User: What is the starting design, and how does it sit on its target?

Target, a hemerythrin-like domain-containing protein from Chloroflexota: MERDPRLRRLSEEHHHGLAFALRIERELPEADDEALGELYADLLRFWTRGLLPHFHTESECLLARLMRHTGPDDRRVRRLLRDHVGMEALVAWMRDNEGNPRARREALMLFGESLRSHIRWEERTFFEALQDTLKDEELDAAGGEIEERLPKPTRVPWEAD

Starting binder, a 65-residue minibinder: SRRRRRFRRFLRAMRRVLRDVALEFFREIFSNEPVPELIPGLEDYLDKVVEKYGEPFSSLYKKFL

Predicted starting complex, target first:
């Protein structure tokens, strides 16, 4: 089943997120310090180039419109905010704590689990709620804003320059 | 004014929701583990993110009121 075209750009970015979450799951258990450092460097590139702009776009273009219909206490509003706040805090923590590789490994594992769960929830629940709740003109406007903010990248978002 | 009162109610609700969901994230991650020591100081980072997160919604909420 095809995603509503006005949300499709976000679903395309979700492929990168799921791929990175899977990479964390597969690589982290056996990573030595060097592999951990490489994975973390790739995460920071992905975060700054892709995920944080993606989260801001969802909040500013979609969540703000949804809250006009539901208010801020809605379960879907709360879940989106919970996951975005949590993952941002984990990344900020990991930036400041290079000197604690054991705890950084735990934070990275939790980030990967949170990211995978979050993306699956968005596709199954959040995007369906948006399609059911927002008016066509609201989705049209959001879709245009999303396309302006998130142009297609020319390469994988975590690739080293 | 009526619009100003609605905006103030929204801001109070948003601050409450953001603090609540940060606590929910913390508790859910750690509910099965005796775990604040696994990622020392994470709660402080949640607090910092929450403080920043409300401002963009204030602007956007006014736009869509």
């Amino acid at each position: 089943m095809e995603r509503d075209p006005r949300l499709r750009r976000l679903s395309e970015e979700h492929h990168h997120g799921l791929a990175f979450a899977l990479r964390i799951e597969r690589e982290l258990p056996e990573a030595d310090d060097e592999a951990l450092g490489e994975l973390y460097a790739d995460l920071l590139r992905f975060w700054t180039r892709g995920l944080l702009p993606h989260f801001h776009t969802e909040s500013e273009c979609l969540l703000a419109r949804l809250m006009r219909h539901t208010g801020p206490d809605d379960r879907r509003v709360r879940r989106l905010l919970r996951d975005h706040v949590g993952m941002e805090a984990l990344v900020a923590w990991m930036r400041d704590n290079e000197g604690n590789p054991r705890a950084r490994r735990e934070a990275l594992m939790l980030f990967g689990e949170s990211l995978r769960s979050h993306i699956r929830w968005e596709e199954r629940t959040f995007f369906e709620a948006l399609q059911d709740t927002l008016k066509d003109e609201e989705l049209d406007a959001a879709g245009g804003e999303i396309e302006e903010r998130l142009p297609k990248p020319t390469r994988v978002p975590w690739e080293a320059d | 004014s009526r619009r100003r009162r609605r905006f103030r109610r929204f801001l109070r609700a948003m601050r409450r929701v953001l603090r609540d969901v940060a606590l929910e994230f913390f508790r859910e991650i750690f509910s099965n583990e005796p775990v604040p020591e696994l990622i020392p100081g994470l709660e402080d980072y949640l607090d910092k993110v929450v403080e920043k997160y409300g401002e963009p919604f204030s602007s956007l909420y006014k736009k869509f009121l």

Reply: Two binder helices, joined by a loop, lie along a mostly helical target surface. Their nonpolar side chains cover target M67, L81, V85, A89 and L90, and the loop rests on target W93. The first helix also forms salt bridges with target D73, R78 and R82. All structures and binding changes here come from computational predictions, not measurements.

User: Binder V21 touches target R78, L81 and R82, and binder I39 touches target W93, E106 and A107. Where does V21->Y with I39->Y stand against the start?

Reply: Far behind in predicted binding. Y21 hydrogen-bonds to the target's P72 backbone and Y39 to target E106, but binder R16 loses its salt bridge with target D73. The larger rings may displace the first helix.

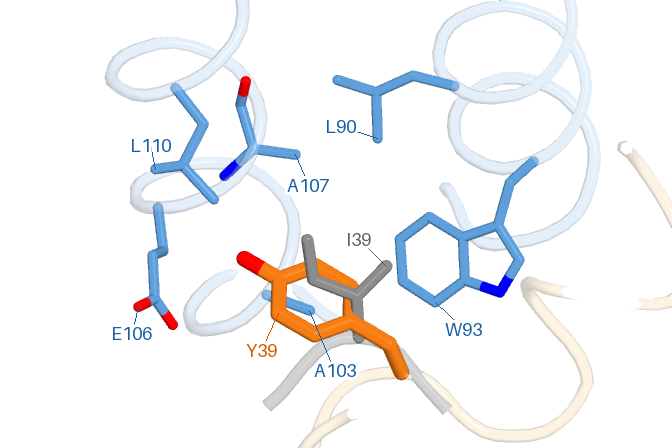
I39->Y near target W93 and E106, with the old side chain gray, the new one orange and target residues blue. In every panel, a dashed line is a polar contact in that particular model; a bond that most other predictions lack is treated as absent in the text.

User: Binder F25 lies against target R82, G86 and L90, and binder F57 against target S59, L63, M67 and L81. Any binding penalty from F25->L with F57->M?

Reply: Yes, a large predicted penalty. L25 reaches only target R82 and V85, and M57 only target A64. These side chains probably cover less of the nonpolar surface than the rings do.

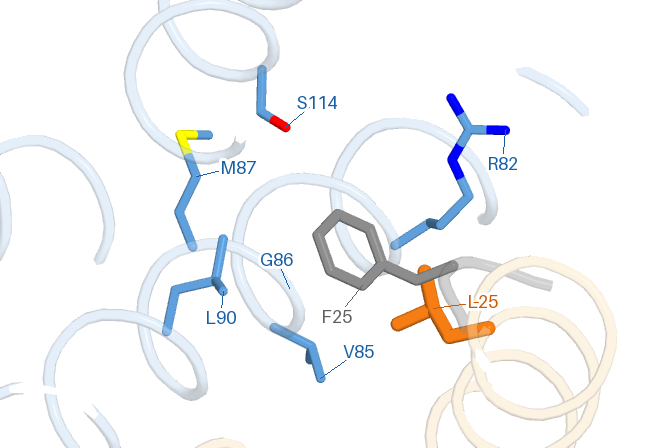
F25->L near target R82, V85, G86 and L90.

User: Binder L18 touches target L81, and binder L60 touches target E60 and A64. Should L18->F with L60->N keep, gain or lose binding?

Reply: It is expected to lose binding. F18 adds target V85, but N60 leaves target A64 and binder Y53 leaves target L81. Crowding or the polar asparagine could be responsible.

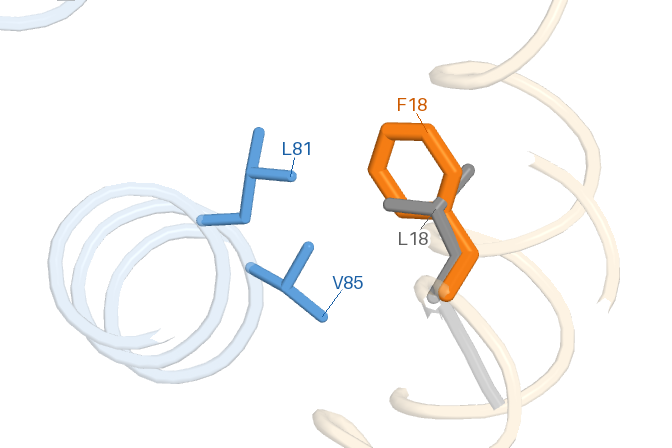
L18->F beside target L81 and V85.

User: Binder R16 pairs with target D73, though it is also near the positive target R78. Is the binder worse after R16->F?

Reply: Yes, it is predicted to bind far worse. F16 finds no lasting contact, suggesting that the salt bridge outweighs any repulsion from target R78.

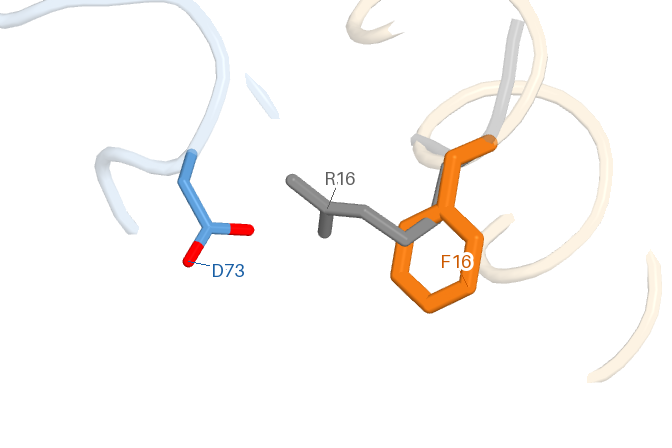
R16->F near target D73.

User: Is binding preserved, improved or reduced by L18->V with F25->Q, replacing the side chains on target L81 and on target R82, G86 and L90?

Reply: Greatly reduced in the prediction, with no reliable placement of the binder. Shortening one nonpolar side chain and making the other polar plausibly undermines the first helix's hold.

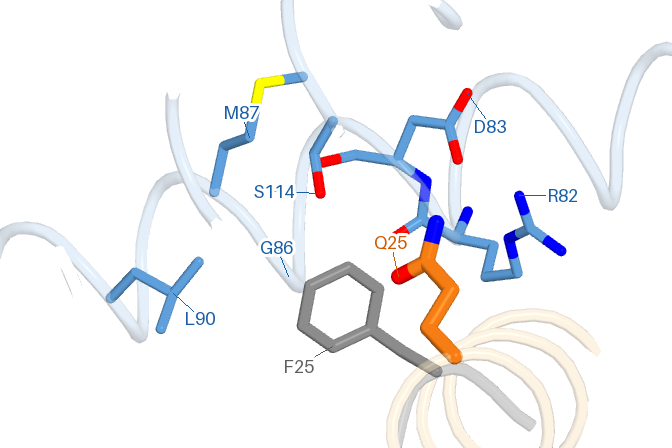
F25->Q laid onto the earlier pose, near target R82, G86 and L90.

User: Binder loop residue P34 has no regular target contact, while binder F64 touches target A64, R65 and R68. Summarise the consequence of P34->R with F64->I.

Reply: Enhanced predicted binding, so this variant becomes the running best. R34 lies against target L110 and forms a salt bridge with target E113, while I64 keeps the backbone hydrogen bond to target R68. The new charge pair may help, though neither mutation is tested alone.

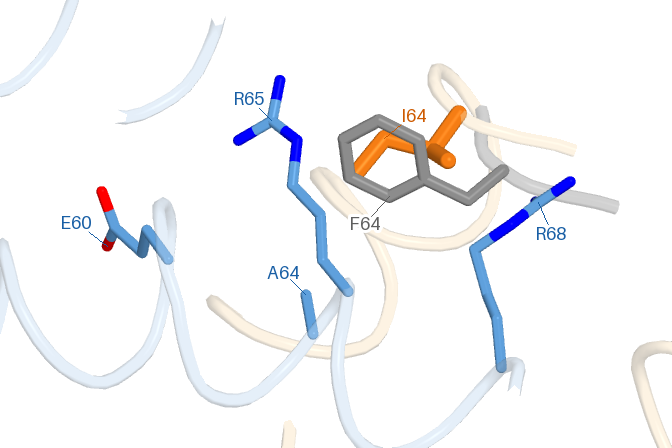
F64->I near target A64, R65 and R68.

User: Where does V21->A, F25->L, R34->M and L38->M stand against the running best? Binder V21 and F25 flank target R82, R34 pairs with target E113, and L38 grazes target A103 and E106.

Reply: Far behind, by prediction. M38 touches target E106, but A21 and L25 retain only target R82, and M34 makes no lasting contact. Thinner packing and the missing salt bridge may both contribute.

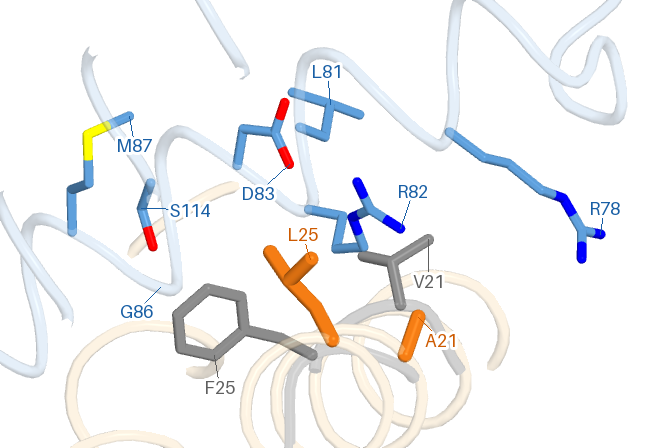
F25->L and V21->A near target R78, L81, R82 and G86.

User: In the second helix, binder L42 covers target A89, L90 and W93. Binder Y45 covers target A89, A92 and W93 and hydrogen-bonds to target D96. Any penalty from L42->E with Y45->G?

Reply: Yes, a large computed one, and the binder's position becomes uncertain. A charge and a missing ring probably suit this nonpolar patch poorly, and glycine can loosen a helix.

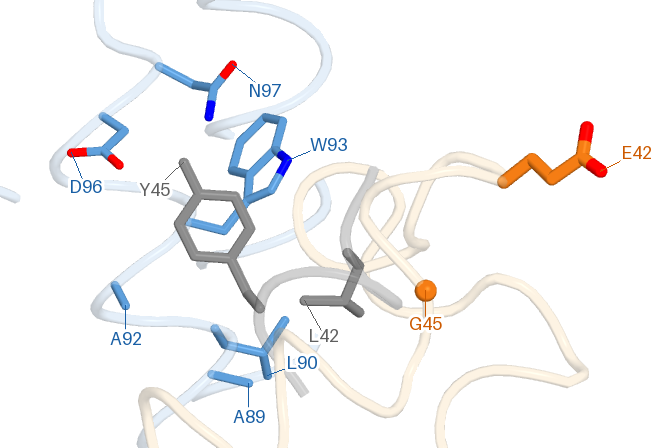
Y45->G and L42->E laid onto the earlier pose, near target A89, W93 and D96.

User: Binder A13 only brushes target P72. Should A13->V with L42->W, which replaces the leucine on target A89, L90 and W93, keep, gain or lose binding?

Reply: It is expected to lose a great deal. V13 meets target P72, but W42 has no stable contact, and binder R34 switches from target E113 to E106. Tryptophan may be too bulky here.

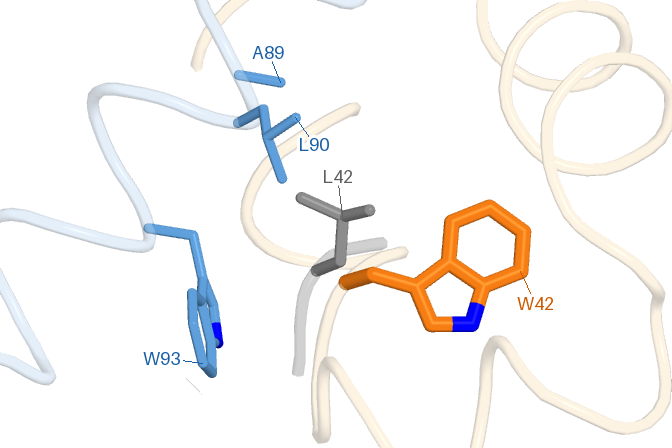
L42->W near target A89, L90 and W93.

User: Binder M14 touches target M67, R34 pairs with target E113, G41 skims target W93, and Y53 contacts target L81 and V85 while hydrogen-bonding to H84. Is the binder worse after M14->F, R34->G, G41->A and Y53->F?

Reply: Yes, far worse in the model, with no dependable binding arrangement. The mutations remove the groups making a salt bridge and a hydrogen bond, but their effects cannot be separated.

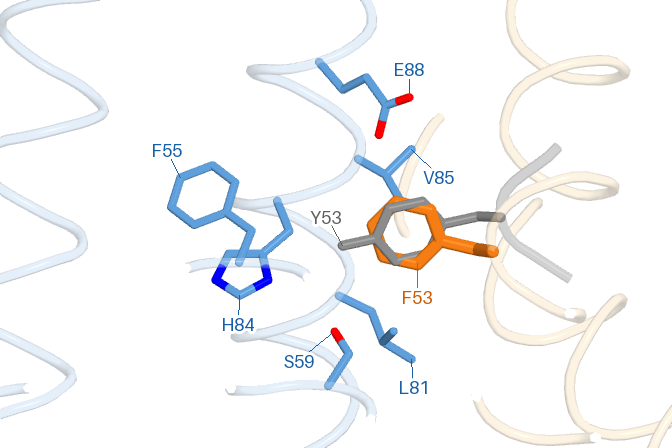
Y53->F near target L81, H84 and V85.

User: Binder E28, in the first helix, now only grazes target R82. Is binding preserved, improved or reduced by E28->P?

Reply: Predicted binding is sharply reduced. P28 still grazes target R82, but binder R34 loses target L110 and E113. Proline likely distorts the helix and moves the following loop.

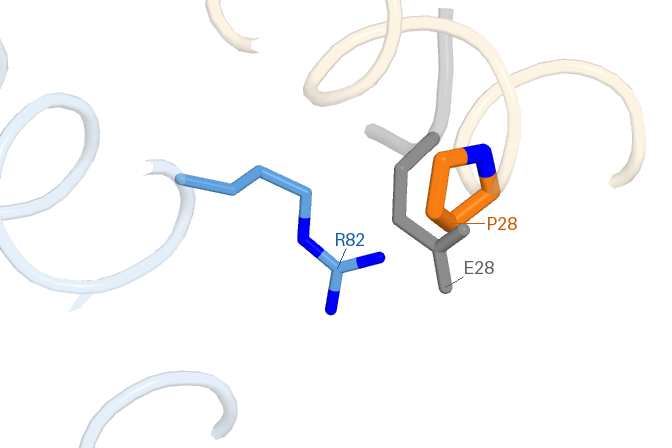
E28->P beside target R82.

User: Summarise M14->F, R16->K, F25->Q and L42->W. The old side chains meet target M67, D73, the G86 patch and the A89 patch, respectively.

Reply: Much reduced predicted binding, with a shifted pose. F14 adds target P72 and L81, but Q25 keeps only target R82, and K16 and W42 have no persistent contacts. Lysine may lack arginine's reach to target D73, though it is only one of several suspects.

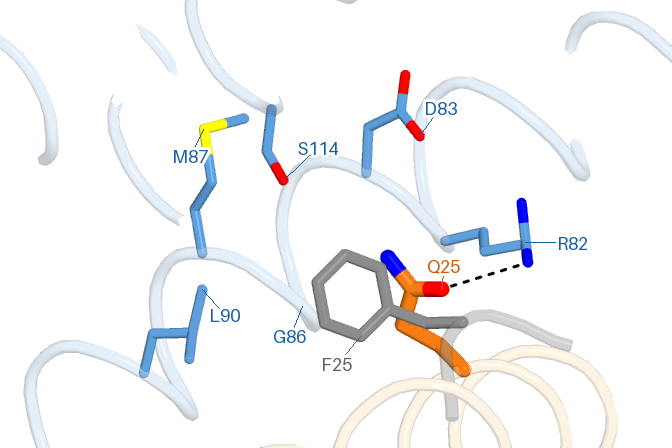
F25->Q near target R82, G86 and L90.

User: Where does Y45->D alone stand, replacing the ring on target A89, A92 and W93 and its hydrogen bond to target D96?

Reply: Far behind the running best in the prediction, which cannot place the binder with confidence. Aspartate probably forfeits the packing and is repelled by target D96.

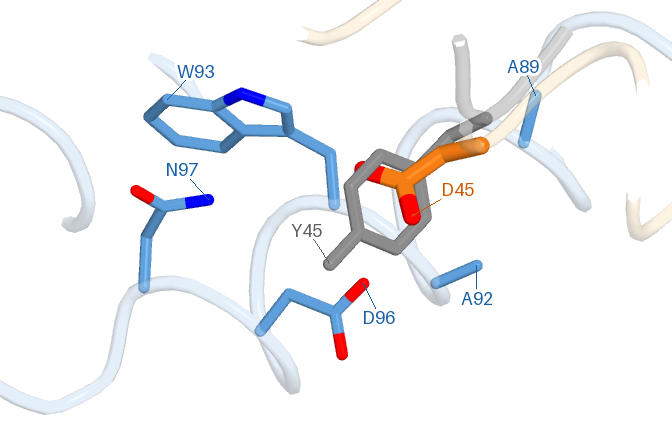
Y45->D laid out near target A89, A92, W93 and D96.

User: Binder V35, in the loop, has no consistent target contact. Any penalty from V35->F?

Reply: None; it is a predicted bonus, and the mutation is carried forward. F35 has no consistent contact either. Binder F10 and M14 gain target P72 and binder K52 pairs with target E88, while binder F57 loses packing. These contacts do not clearly explain the gain.

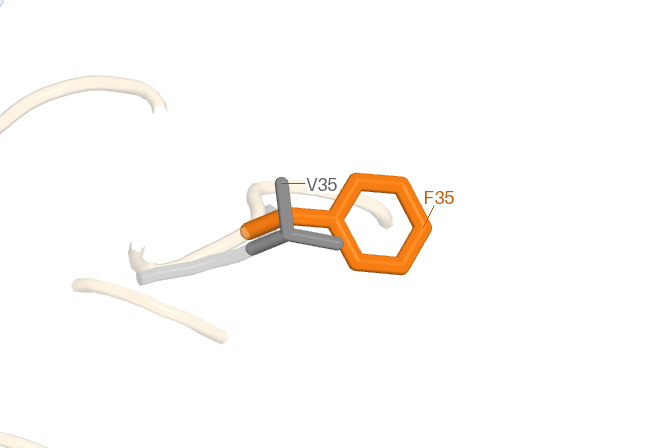
V35->F, with no target residue close enough to draw.

User: Its neighbour, binder P36, also lacks a regular target contact. Should P36->A keep, gain or lose binding?

Reply: A large loss is expected. A36 makes no lasting contact, and packing shifts elsewhere, with binder F10 leaving target P72. Proline's rigidity may hold the loop in a useful shape.

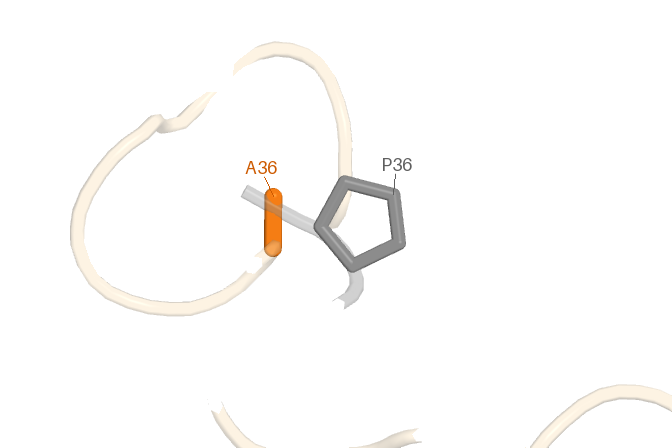
P36->A, with no target residue close enough to draw.

User: Binder I29 touches target L110, G41 skims target W93, and P56 has no stable contact. Binder K63 pairs with target E145 but sits near the positive target R65. Is the binder worse after I29->V, G41->T, P56->K and K63->L?

Reply: No, it is predicted to bind better and becomes the running best. V29 keeps target L110, and T41 hydrogen-bonds to target W93. K56 hydrogen-bonds to target S59 and pairs with target E60. L63 gives up target E145 but still lies on target A64 and R65. New polar bonds and less repulsion may outweigh that loss and binder L42's departure from target A89 and L90, but no single mutation can be credited.

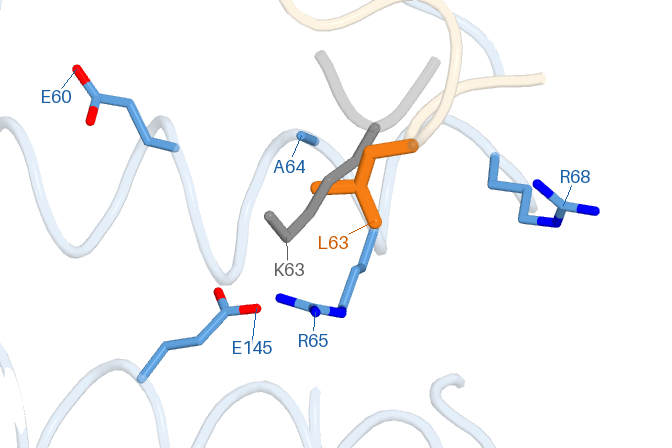
K63->L near target A64, R65, R68 and E145.

User: Binder L11 has no regular target contact. Binder E37 hydrogen-bonds to target N100 and lies along target R102, A103 and E106. Is binding preserved, improved or reduced by L11->A with E37->L?

Reply: About preserved in the prediction, so the running best stays. A11 makes no lasting contact. L37 loses target N100 but keeps the packing and a backbone hydrogen bond to target E106, so the charge seems dispensable.

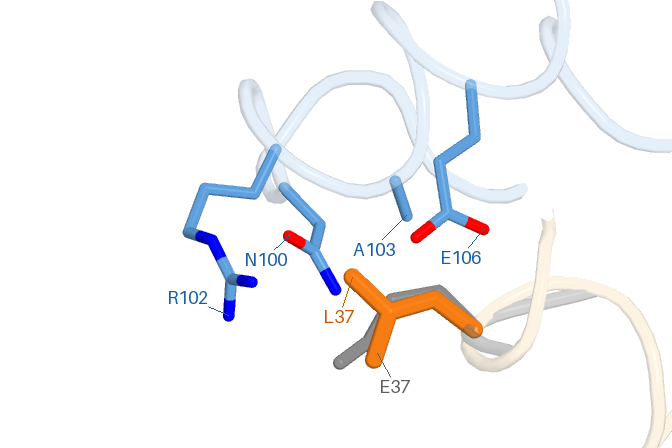
E37->L near target N100, R102, A103 and E106.

User: Binder L38 now rests on target W93 and A107. Summarise E37->L with L38->V.

Reply: Greatly reduced predicted binding, with no trustworthy pose. Since E37->L is tolerated in the previous variant, suspicion falls on valine, which may be too short to reach target W93 and A107.

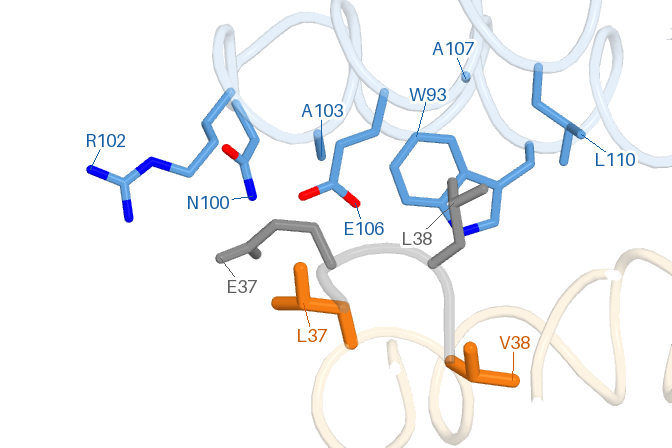
E37->L and L38->V laid onto the earlier pose, near target W93, E106 and A107.

User: Where does E37->L stand when paired with A13->E, at the binder position that brushes target P72?

Reply: Roughly level with the running best in predicted binding, and it is not kept. E13 touches target P72 but approaches the like-charged target D73, effects that may cancel. L37 again keeps its packing and backbone bond.

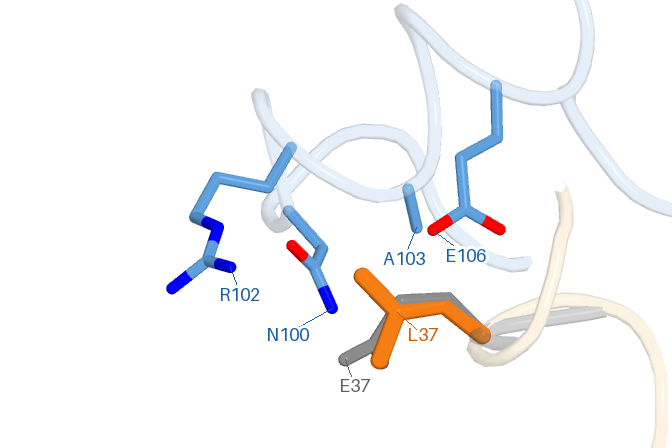
E37->L near target N100, R102, A103 and E106.

User: Which design is best overall?

Reply: The one carrying I29->V, P34->R, V35->F, G41->T, P56->K, K63->L and F64->I. It is predicted to bind far better than the start, with a confidently modelled interface in which binder F35 now lies against target E106, M109 and L110.

Its sequence: SRRRRRFRRFLRAMRRVLRDVALEFFREVFSNERFPELIPTLEDYLDKVVEKYGEKFSSLYKLIL

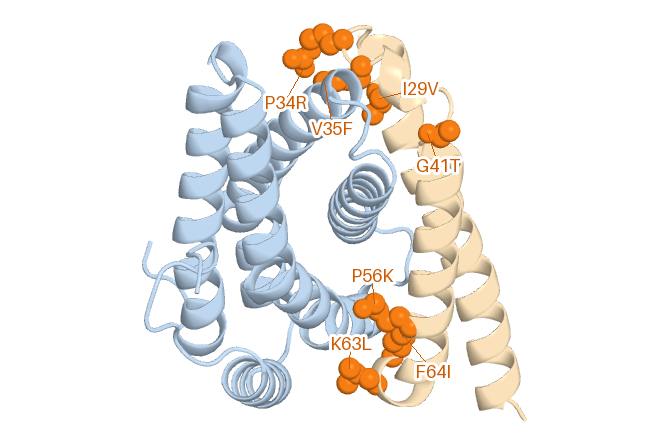
The final complex, with the target pale blue, the binder pale orange and side chains that differ from the start as orange spheres.

User: What does this target want from a binder?

Reply: The predictions favor a nonpolar centre with well-matched side chains. Binder L18, V21 and F57 cover target L81, the F25 ring covers target G86 and L90, and Y45 and L38 meet target W93. Around that centre they favor complementary polar groups: binder R16 for target D73, R34 for target E113, K56 for target E60 and T41 for target W93. In the binder's loop they favor F35 and a rigid P36, while position 37 accepts glutamate or leucine.

They disfavor proline at binder position 28, aspartate at 45 and phenylalanine at 16. On less direct evidence from combined mutations, they also disfavor smaller side chains at 25 or 38, and tryptophan or glutamate at 42.